The target was TipA, a bacterial helix-turn-helix transcriptional activator, and the sequence used may represent only part of the protein. Its site was a largely helical surface on which a hydrophobic patch lay beside a run of arginines.

Target sequence: MEEEASANESWEITELTSEFDITARTLRHYEEVGLLTPRRVGNQRLYSARDRVRIRLILRGRRLGFSLPEIQEMLDLYDADPTEATQLHEVIERGEAKSQQIEAQIEELQEILAELQELSTRMKHRLAMITSREE

Starting design, a 79-residue minibinder: MSKKEKKEKKEKSEEEALWWVKNYPFIIYFSMDDKDLLEEIKKEVEKYIKENKDNPELVKALKKPIKRIDEILEELKKQ

Predicted complex (target, then binder):
Amino acid sequence: MEEEASANESWEITELTSEFDITARTLRHYEEVGLLTPRRVGNQRLYSARDRVRIRLILRGRRLGFSLPEIQEMLDLYDADPTEATQLHEVIERGEAKSQQIEAQIEELQEILAELQELSTRMKHRLAMITSREE
Amino acid sequence: MSKKEKKEKKEKSEEEALWWVKNYPFIIYFSMDDKDLLEEIKKEVEKYIKENKDNPELVKALKKPIKRIDEILEELKKQ
Repeated sequence: MEEEASANESWEITELTSEFDITARTLRHYEEVGLLTPRRVGNQRLYSARDRVRIRLILRGRRLGFSLPEIQEMLDLYDADPTEATQLHEVIERGEAKSQQIEAQIEELQEILAELQELSTRMKHRLAMITSREE
Repeated sequence: MSKKEKKEKKEKSEEEALWWVKNYPFIIYFSMDDKDLLEEIKKEVEKYIKENKDNPELVKALKKPIKRIDEILEELKKQ
């Protein structure tokens, strides 16, 4: 019974694409950019439990708007001072920077929405004038 | 499998364990609202503790992420 937990330490690509609802092309891309390093056993690529954790971290970072290069930098923080406080400061700083970027994007989208709403209002007014004349 | 391949597998286990020792603060705090992910990370770190029992300094270092995960999981229960 304990051997089953220890023996189940690798996953094939189809198991991961099914579990995370992502494509094999996406996993291959993460491999190509160095985010994942599956081992080769014969003609198969086998992903480790570490690879599964990294996939979940990558997907979370992408959901939060981080680019793949930004995610890779965060996953490779071990070259910095290894203290827990130093690494936490880095996470907070990157998170605050991303939050500011998202706030700017929200402001831009709000401006675009206002432009579209104003244009739509003017078009509706014009349409009403046209249809009134044709009565 | 050859002696060379077994040595390489052991060295890879130590390399993975060292990666966790160096990087656990970012990984755990970036994940601190995700109970399922924290539990998965804990299982992975516990695996490396078992695989590296012959290196007591490494085992001691690997217990730090375990302690932090347990603290975070307890905080999540209070919310």

The binder's first helix laid Phe26, Ile27 and Phe30 against the target's hydrophobic patch, which included Leu57, Leu64, Met74, Leu75 and Val91. Acidic side chains in the following loop and second helix paired with target Arg52, Arg56 and Arg60, while the third helix reached target Glu84. All structures and effects on binding described here were computed from a model's assessment of the interface, and none was measured.

The first variant combined Tyr24Asn with Leu37Tyr and was predicted to bind more weakly than the starting design. Binder Tyr24, in the first helix, had rested against target Glu84, and binder Leu37, in the second, against target Arg56. The variant could not be placed reliably, so its contacts were unknown and neither mutation could be singled out.

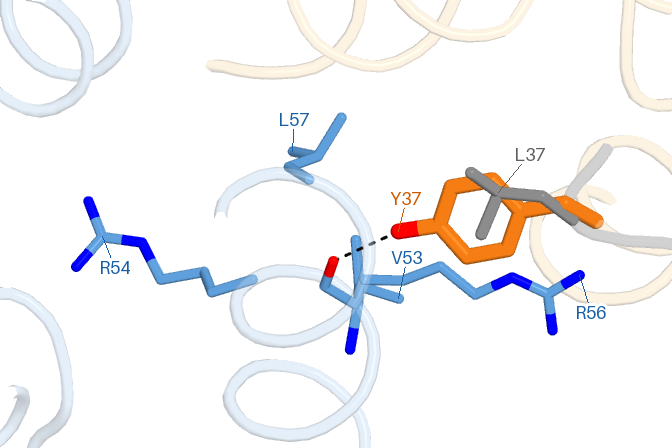
Leu37Tyr is shown with the old side chain in gray, the new one in orange, and target Val53, Arg54, Arg56 and Leu57 in blue. Throughout, dashed lines are the polar contacts of just the one model drawn; the text counts only contacts that most of the models share.

Trp19Tyr left predicted binding about the same. In the first helix, the tryptophan had lain against target Arg50 and Arg54; the tyrosine stayed against Arg50 and made a hydrogen bond to Arg54. Trading some ring surface for a polar contact appeared to be an even exchange, and the starting design was retained.

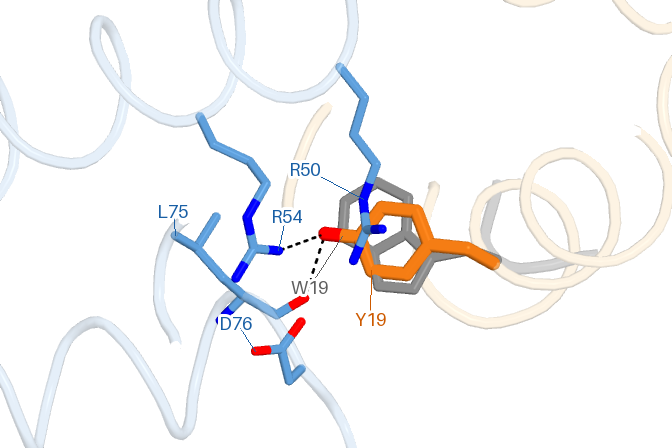
Trp19Tyr is shown with target Arg50, Arg54, Leu75 and Asp76.

With Asn23Leu, Ile27Phe and Lys47Thr, the design was predicted to bind more weakly. Binder Asn23 had hydrogen-bonded to the backbone of target Tyr78, Ile27 had touched target Leu57, and Lys47 had only grazed target Glu9. A leucine side chain cannot make that bond, and phenylalanine may have crowded the patch, but there was no dependable model of the complex in which to check either idea.

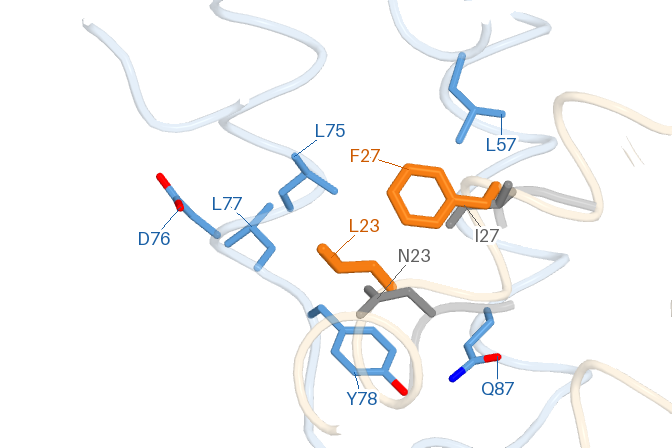
Asn23Leu and Ile27Phe appear among target residues including Leu57, Leu75 and Tyr78.

Glu16Val together with Leu37Lys was predicted to bind far more weakly. Binder Glu16 had formed a salt bridge with target Arg50, which valine cannot do, and the lysine put a positive charge where leucine had met target Arg56. Both changes plausibly suited this basic surface poorly, although no convincing binding arrangement emerged.

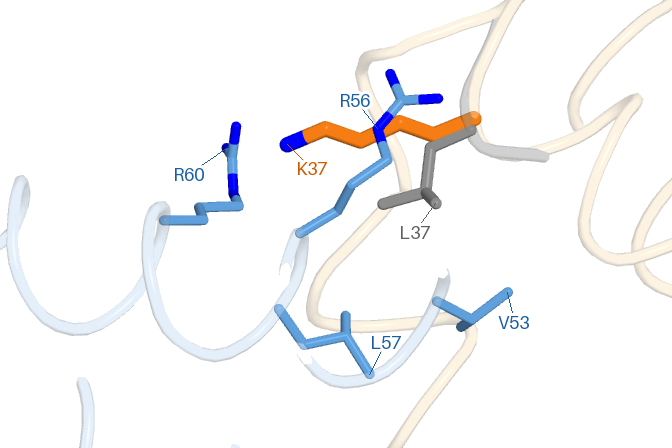
Leu37Lys, with the variant laid onto the earlier design's pose, is shown beside target Val53, Arg56, Leu57 and Arg60.

The single mutation Asp34Leu made predicted binding far weaker. The aspartate, in the loop between the binder's first two helices, had formed a salt bridge with target Arg56, and without it the binder's position became uncertain. Loss of the charge pair was the simplest explanation, though aspartate may also have helped shape the loop.

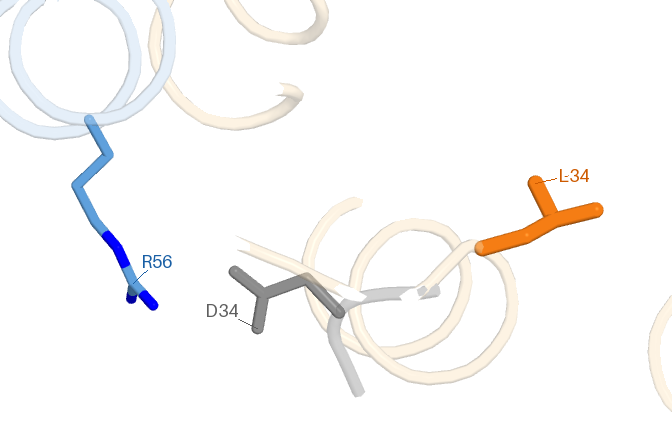
Asp34Leu is shown near target Arg56, with the variant superimposed on the earlier design's pose.

A variant carrying Phe26Tyr, Ser31Thr and Glu44Leu was predicted to bind about as tightly as the start. The ring at binder position 26 left target Met74 and Leu75 for Leu77, Gln87 and Glu90, while staying on Val91, and binder Phe30 picked up target Met74. The new threonine remained marginal to the interface. The leucine kept contact with target Ala49 and added Val53, but lacked the glutamate's hydrogen bond to the target's Arg50 backbone. Gains and losses may have cancelled, and the mutations were not kept.

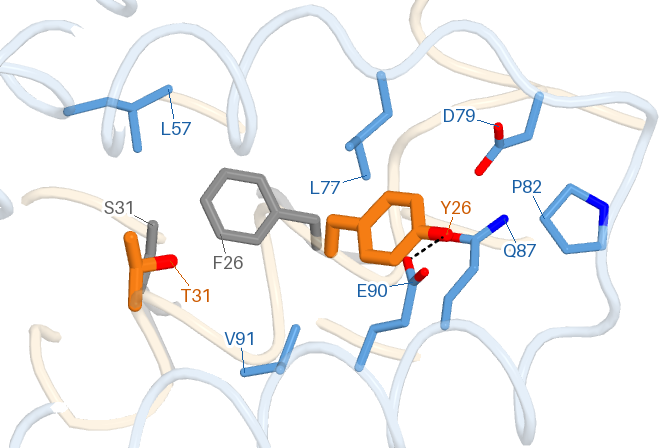
Phe26Tyr and Ser31Thr are shown with target residues including Leu57, Leu77, Gln87, Glu90 and Val91.

Pairing Phe30Gly with Glu46Lys gave a design predicted to bind more weakly. Binder Phe30 had covered target Arg60, Gly61 and Leu64, whereas binder Glu46 had no consistent partner. Glycine removes the ring and tends to destabilize a helix, making it the likelier cause, but the two mutations were not separated and the modelled complex was unreliable.

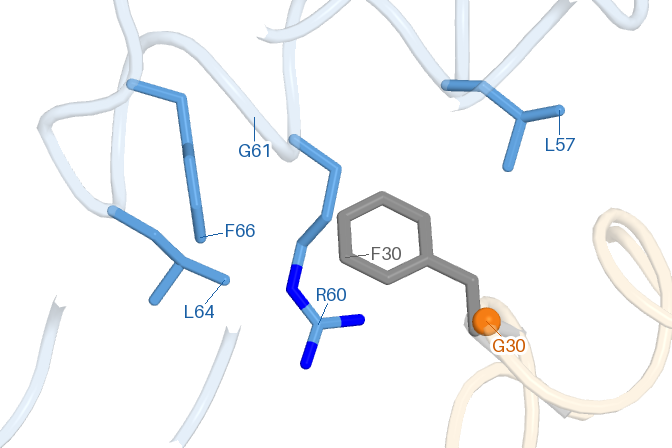
Phe30Gly is shown against target Leu57, Arg60, Gly61, Leu64 and Phe66.

Trp19Tyr together with Leu37Phe was predicted to bind far more tightly, and this became the best design so far. The tyrosine again touched target Arg50 and hydrogen-bonded to Arg54. Where leucine had met only target Arg56, phenylalanine also reached Val53, which in turn exchanged a contact with binder Ile41 for one with binder Ile27. Because Trp19Tyr alone had been neutral, the gain pointed to Leu37Phe, at least in this pairing. Its flat ring probably fitted well between the valine and the arginine's aliphatic stem.

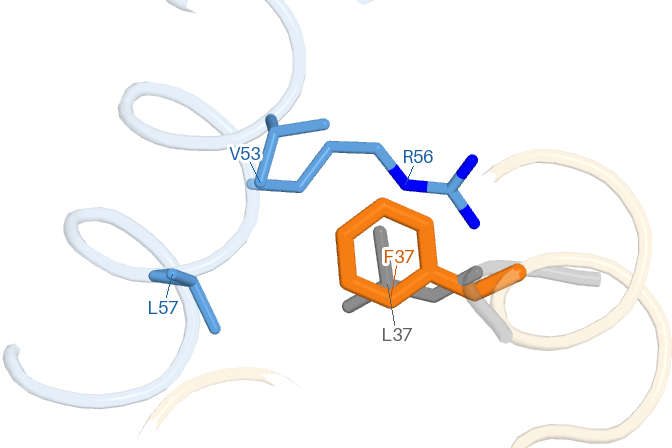
Leu37Phe is shown with target Val53, Arg56 and Leu57.

On that new background, Glu44Asp made no appreciable difference to predicted binding and was not carried forward. The shorter side chain withdrew from target Ala49 and only brushed Val53. Several contacts shifted elsewhere, with binder Glu16 trading its salt bridge to target Arg50 for a hydrogen bond to Ser48. The contact with target Ala49 seemed to matter little.

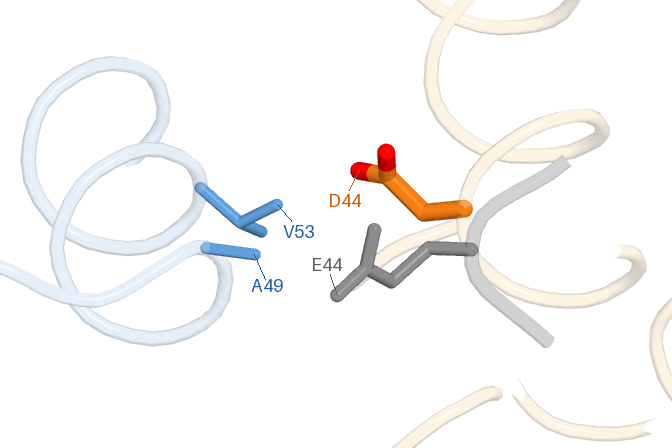
Glu44Asp appears beside target Ala49 and Val53.

The Phe37Met variant was predicted to bind far more weakly than the best design so far. Methionine still touched target Val53 and Arg56 and even added Leu57, although binder Ile27 lost target Val53. These contacts did not explain so large a drop. A rigid ring may have offered a fit that a flexible chain could not reproduce.

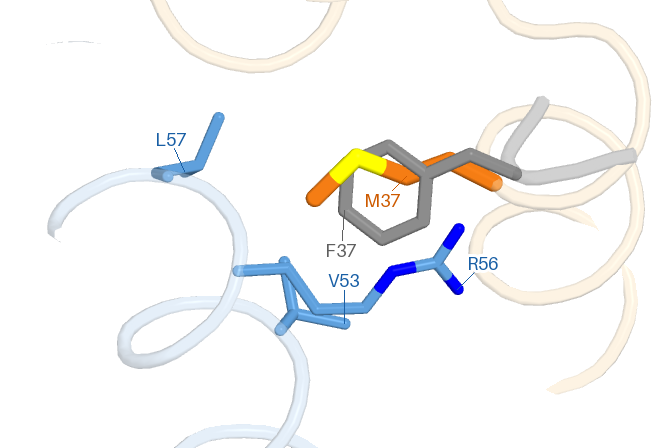
Phe37Met is shown with target Val53, Arg56 and Leu57.

With Lys12Arg, the binder was predicted to bind more tightly, and the mutation was kept. The lysine, in the first helix, had made no lasting contact, whereas the arginine lay against target Arg39. This brought like charges together, but the flat guanidinium groups of arginines can stack, and such packing may have outweighed the repulsion.

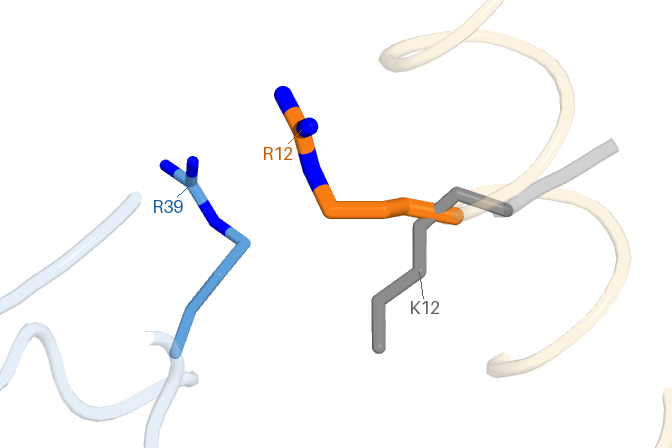
Lys12Arg is shown beside target Arg39.

Adding Trp20Phe, Glu39Lys and Lys47Arg gave a variant predicted to bind more tightly, so all three entered the best design so far. Binder Phe20 retained the tryptophan's contact with target Val53 and added Arg50. Binder Arg47 settled against target Glu9, which the lysine had scarcely reached, while binder position 39 still had no regular partner. Elsewhere, binder Tyr19 and Asn23 gained hydrogen bonds to the backbone of target Leu75 and Tyr78, respectively, and binder Glu16 swapped its salt bridge with target Arg50 for a hydrogen bond to Ser48. The smaller ring may have let the first helix seat better, but no single mutation could be credited.

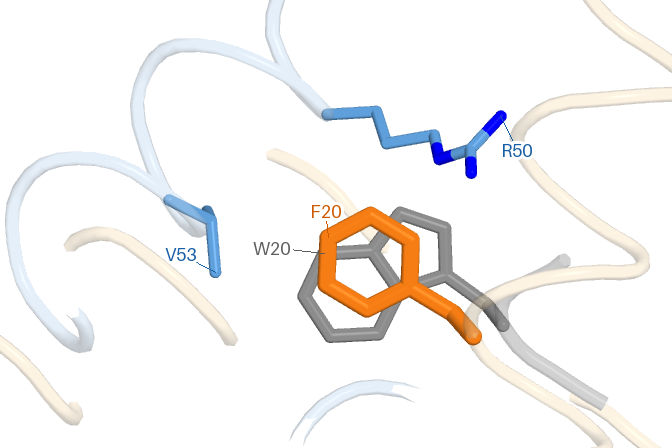
Trp20Phe is shown with target Arg50 and Val53.

Predicted binding was far weaker after Tyr19Glu and Glu51His. The binder's new glutamate formed salt bridges with target Arg50 and Arg54, but lacked the tyrosine's packing against Arg54 and its bond to the Leu75 backbone. The histidine removed a negative charge near target Glu9 and hardly touched that residue. Binder Arg12, Phe20 and Asn23 each lost a contact as well. Better charge matching apparently could not replace the packing and hydrogen bonds that were given up.

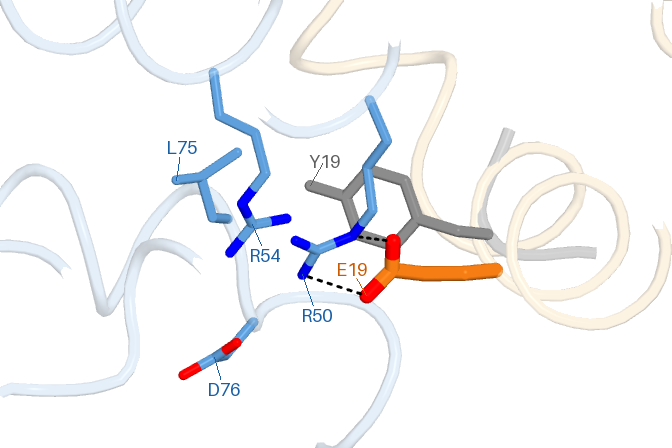
Tyr19Glu appears with target Arg50, Arg54, Leu75 and Asp76.

The combination of Arg12Glu, Phe26Val and Phe37Glu was predicted to bind far more weakly. Binder Arg12 had leaned on target Arg39, Phe26 on target Leu57, Met74, Leu75 and Val91, and Phe37 on target Val53, Arg56 and Leu57. No trustworthy placement was found for the variant. Removing both rings probably stripped away too much hydrophobic surface, even with acids introduced near the target's arginines.

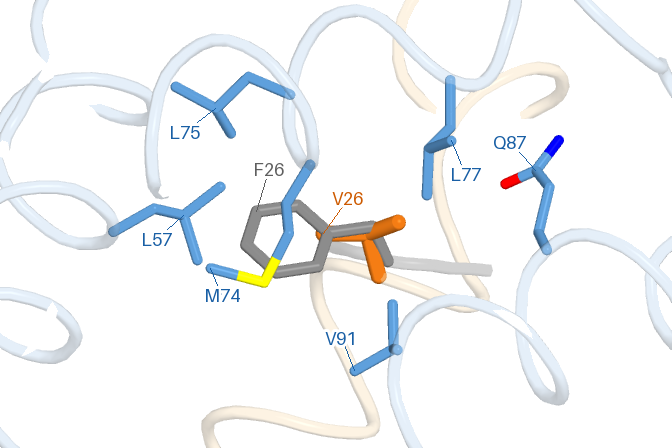
Phe26Val is shown among target Leu57, Met74, Leu75, Leu77, Gln87 and Val91.

A variant with Tyr24Phe, Asp33His and Glu40Lys was likewise expected to bind far more weakly. Binder Tyr24 had hydrogen-bonded to target Glu84, Asp33 had paired with target Arg60, and Glu40 had bridged target Arg52 and Arg56. The mutations removed the hydroxyl and both acids, putting a positive charge in place of one. An electrostatic mismatch seemed likely, although the resulting complex was too uncertain to interpret.

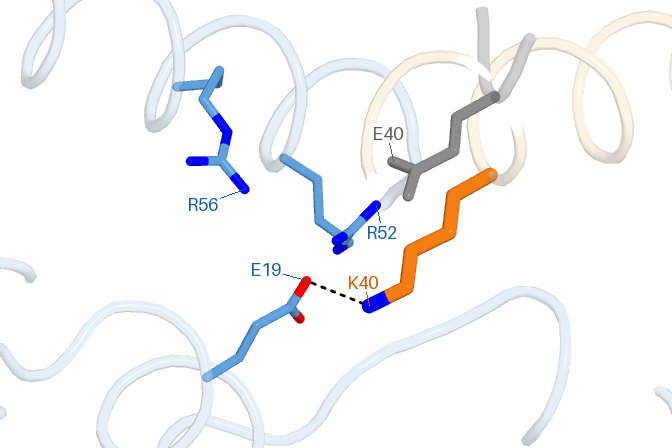
Glu40Lys is shown with target Glu19, Arg52 and Arg56.

Glu40Ser on its own was predicted to bind more weakly. Serine made only glancing contact with target Arg52, and the salt bridges to Arg52 and Arg56 were gone. Binder Tyr19 and Asn23 also lost their hydrogen bonds to the target backbone, and binder Ile27 moved from target Leu57 to Val53. This suggested that the glutamate had helped hold the wider interface in register.

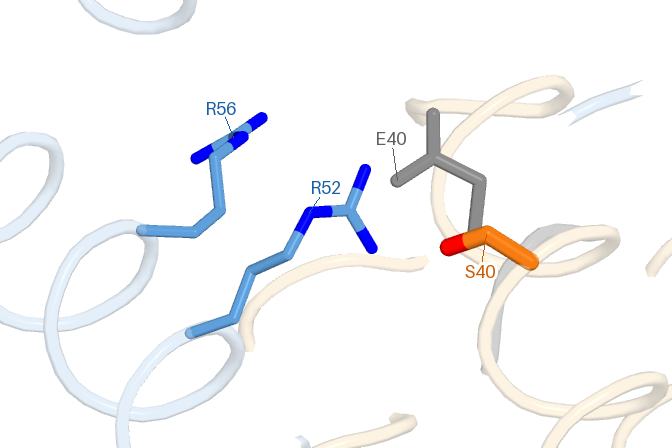
Glu40Ser appears beside target Arg52 and Arg56.

When Tyr24Trp was combined with Lys35Ala, the design was predicted to bind more weakly. Tryptophan still rested against target Glu84 but lacked the tyrosine's hydrogen bond, and binder position 35 had no stable contact either way. Binder Arg47 gained a salt bridge to target Glu9, while Phe20 lost target Val53 and Asn23 lost its bond to target Tyr78. The bulkier ring was the more plausible cause, though it was not tested alone.

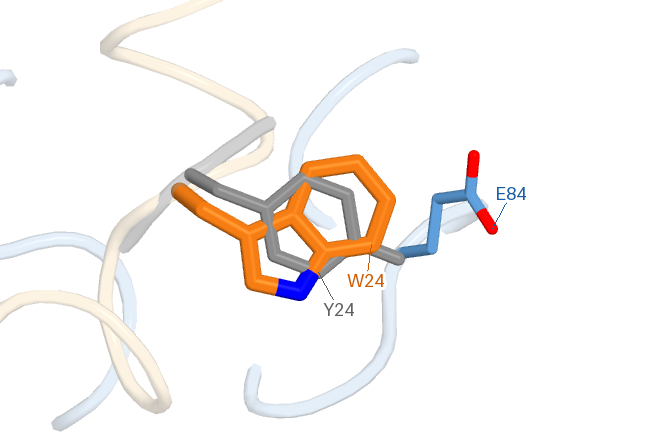
Tyr24Trp is shown beside target Glu84.

Asp34Lys, Phe37Trp and Glu44Ser together produced a design predicted to bind far more weakly. The lysine lost the aspartate's salt bridge to target Arg56 and only skimmed Arg60. The tryptophan lay on target Arg56 and Arg60, giving up Val53 and Leu57, and the serine hardly reached target Ala49. Both the charge reversal and the ring's departure from the hydrophobic patch could have contributed.

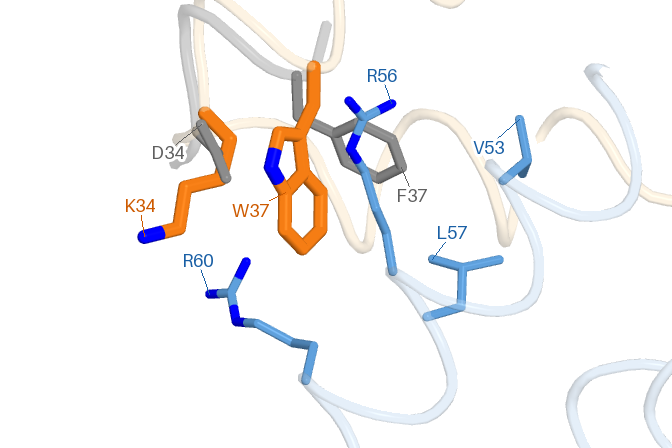
Phe37Trp and Asp34Lys are shown with target Val53, Arg56, Leu57 and Arg60.

The best design overall carried Lys12Arg, Trp19Tyr, Trp20Phe, Leu37Phe, Glu39Lys and Lys47Arg. It was predicted to bind far more tightly than the start, and its interface was modelled with confidence.

Final sequence: MSKKEKKEKKERSEEEALYFVKNYPFIIYFSMDDKDFLKEIKKEVERYIKENKDNPELVKALKKPIKRIDEILEELKKQ

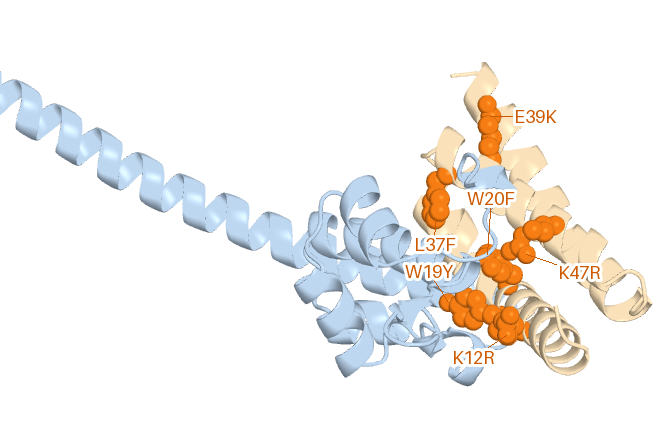
The whole final complex is shown with the target in pale blue, the binder in pale orange, and the side chains that differ from the start as orange spheres.

Taken together, the predictions favored a binder with aromatic rings on TipA's hydrophobic patch and acids facing the adjoining arginines. The clearest preference was for phenylalanine at binder position 37, against target Val53, Arg56 and Leu57. Binder Phe26, Ile27 and Phe30 covered the rest of the patch, with tyrosine tolerated at 26 in one combination. Single mutations supported keeping acids at binder positions 34 and 40, while the evidence for Asp33 came only from its salt bridge and a combined change.

Around that core, the predictions favored arginine at binder position 12 and accepted either tyrosine or tryptophan at 19. Binder Phe20, Asn23, Tyr24 and Arg47 were favored with less certainty, having been changed only alongside other residues, and position 44 appeared tolerant. The changes to avoid, on these predictions, were removing the central rings, putting a flexible, charged or larger side chain at 37, and neutralizing or reversing the acids that faced target Arg52, Arg56 and Arg60.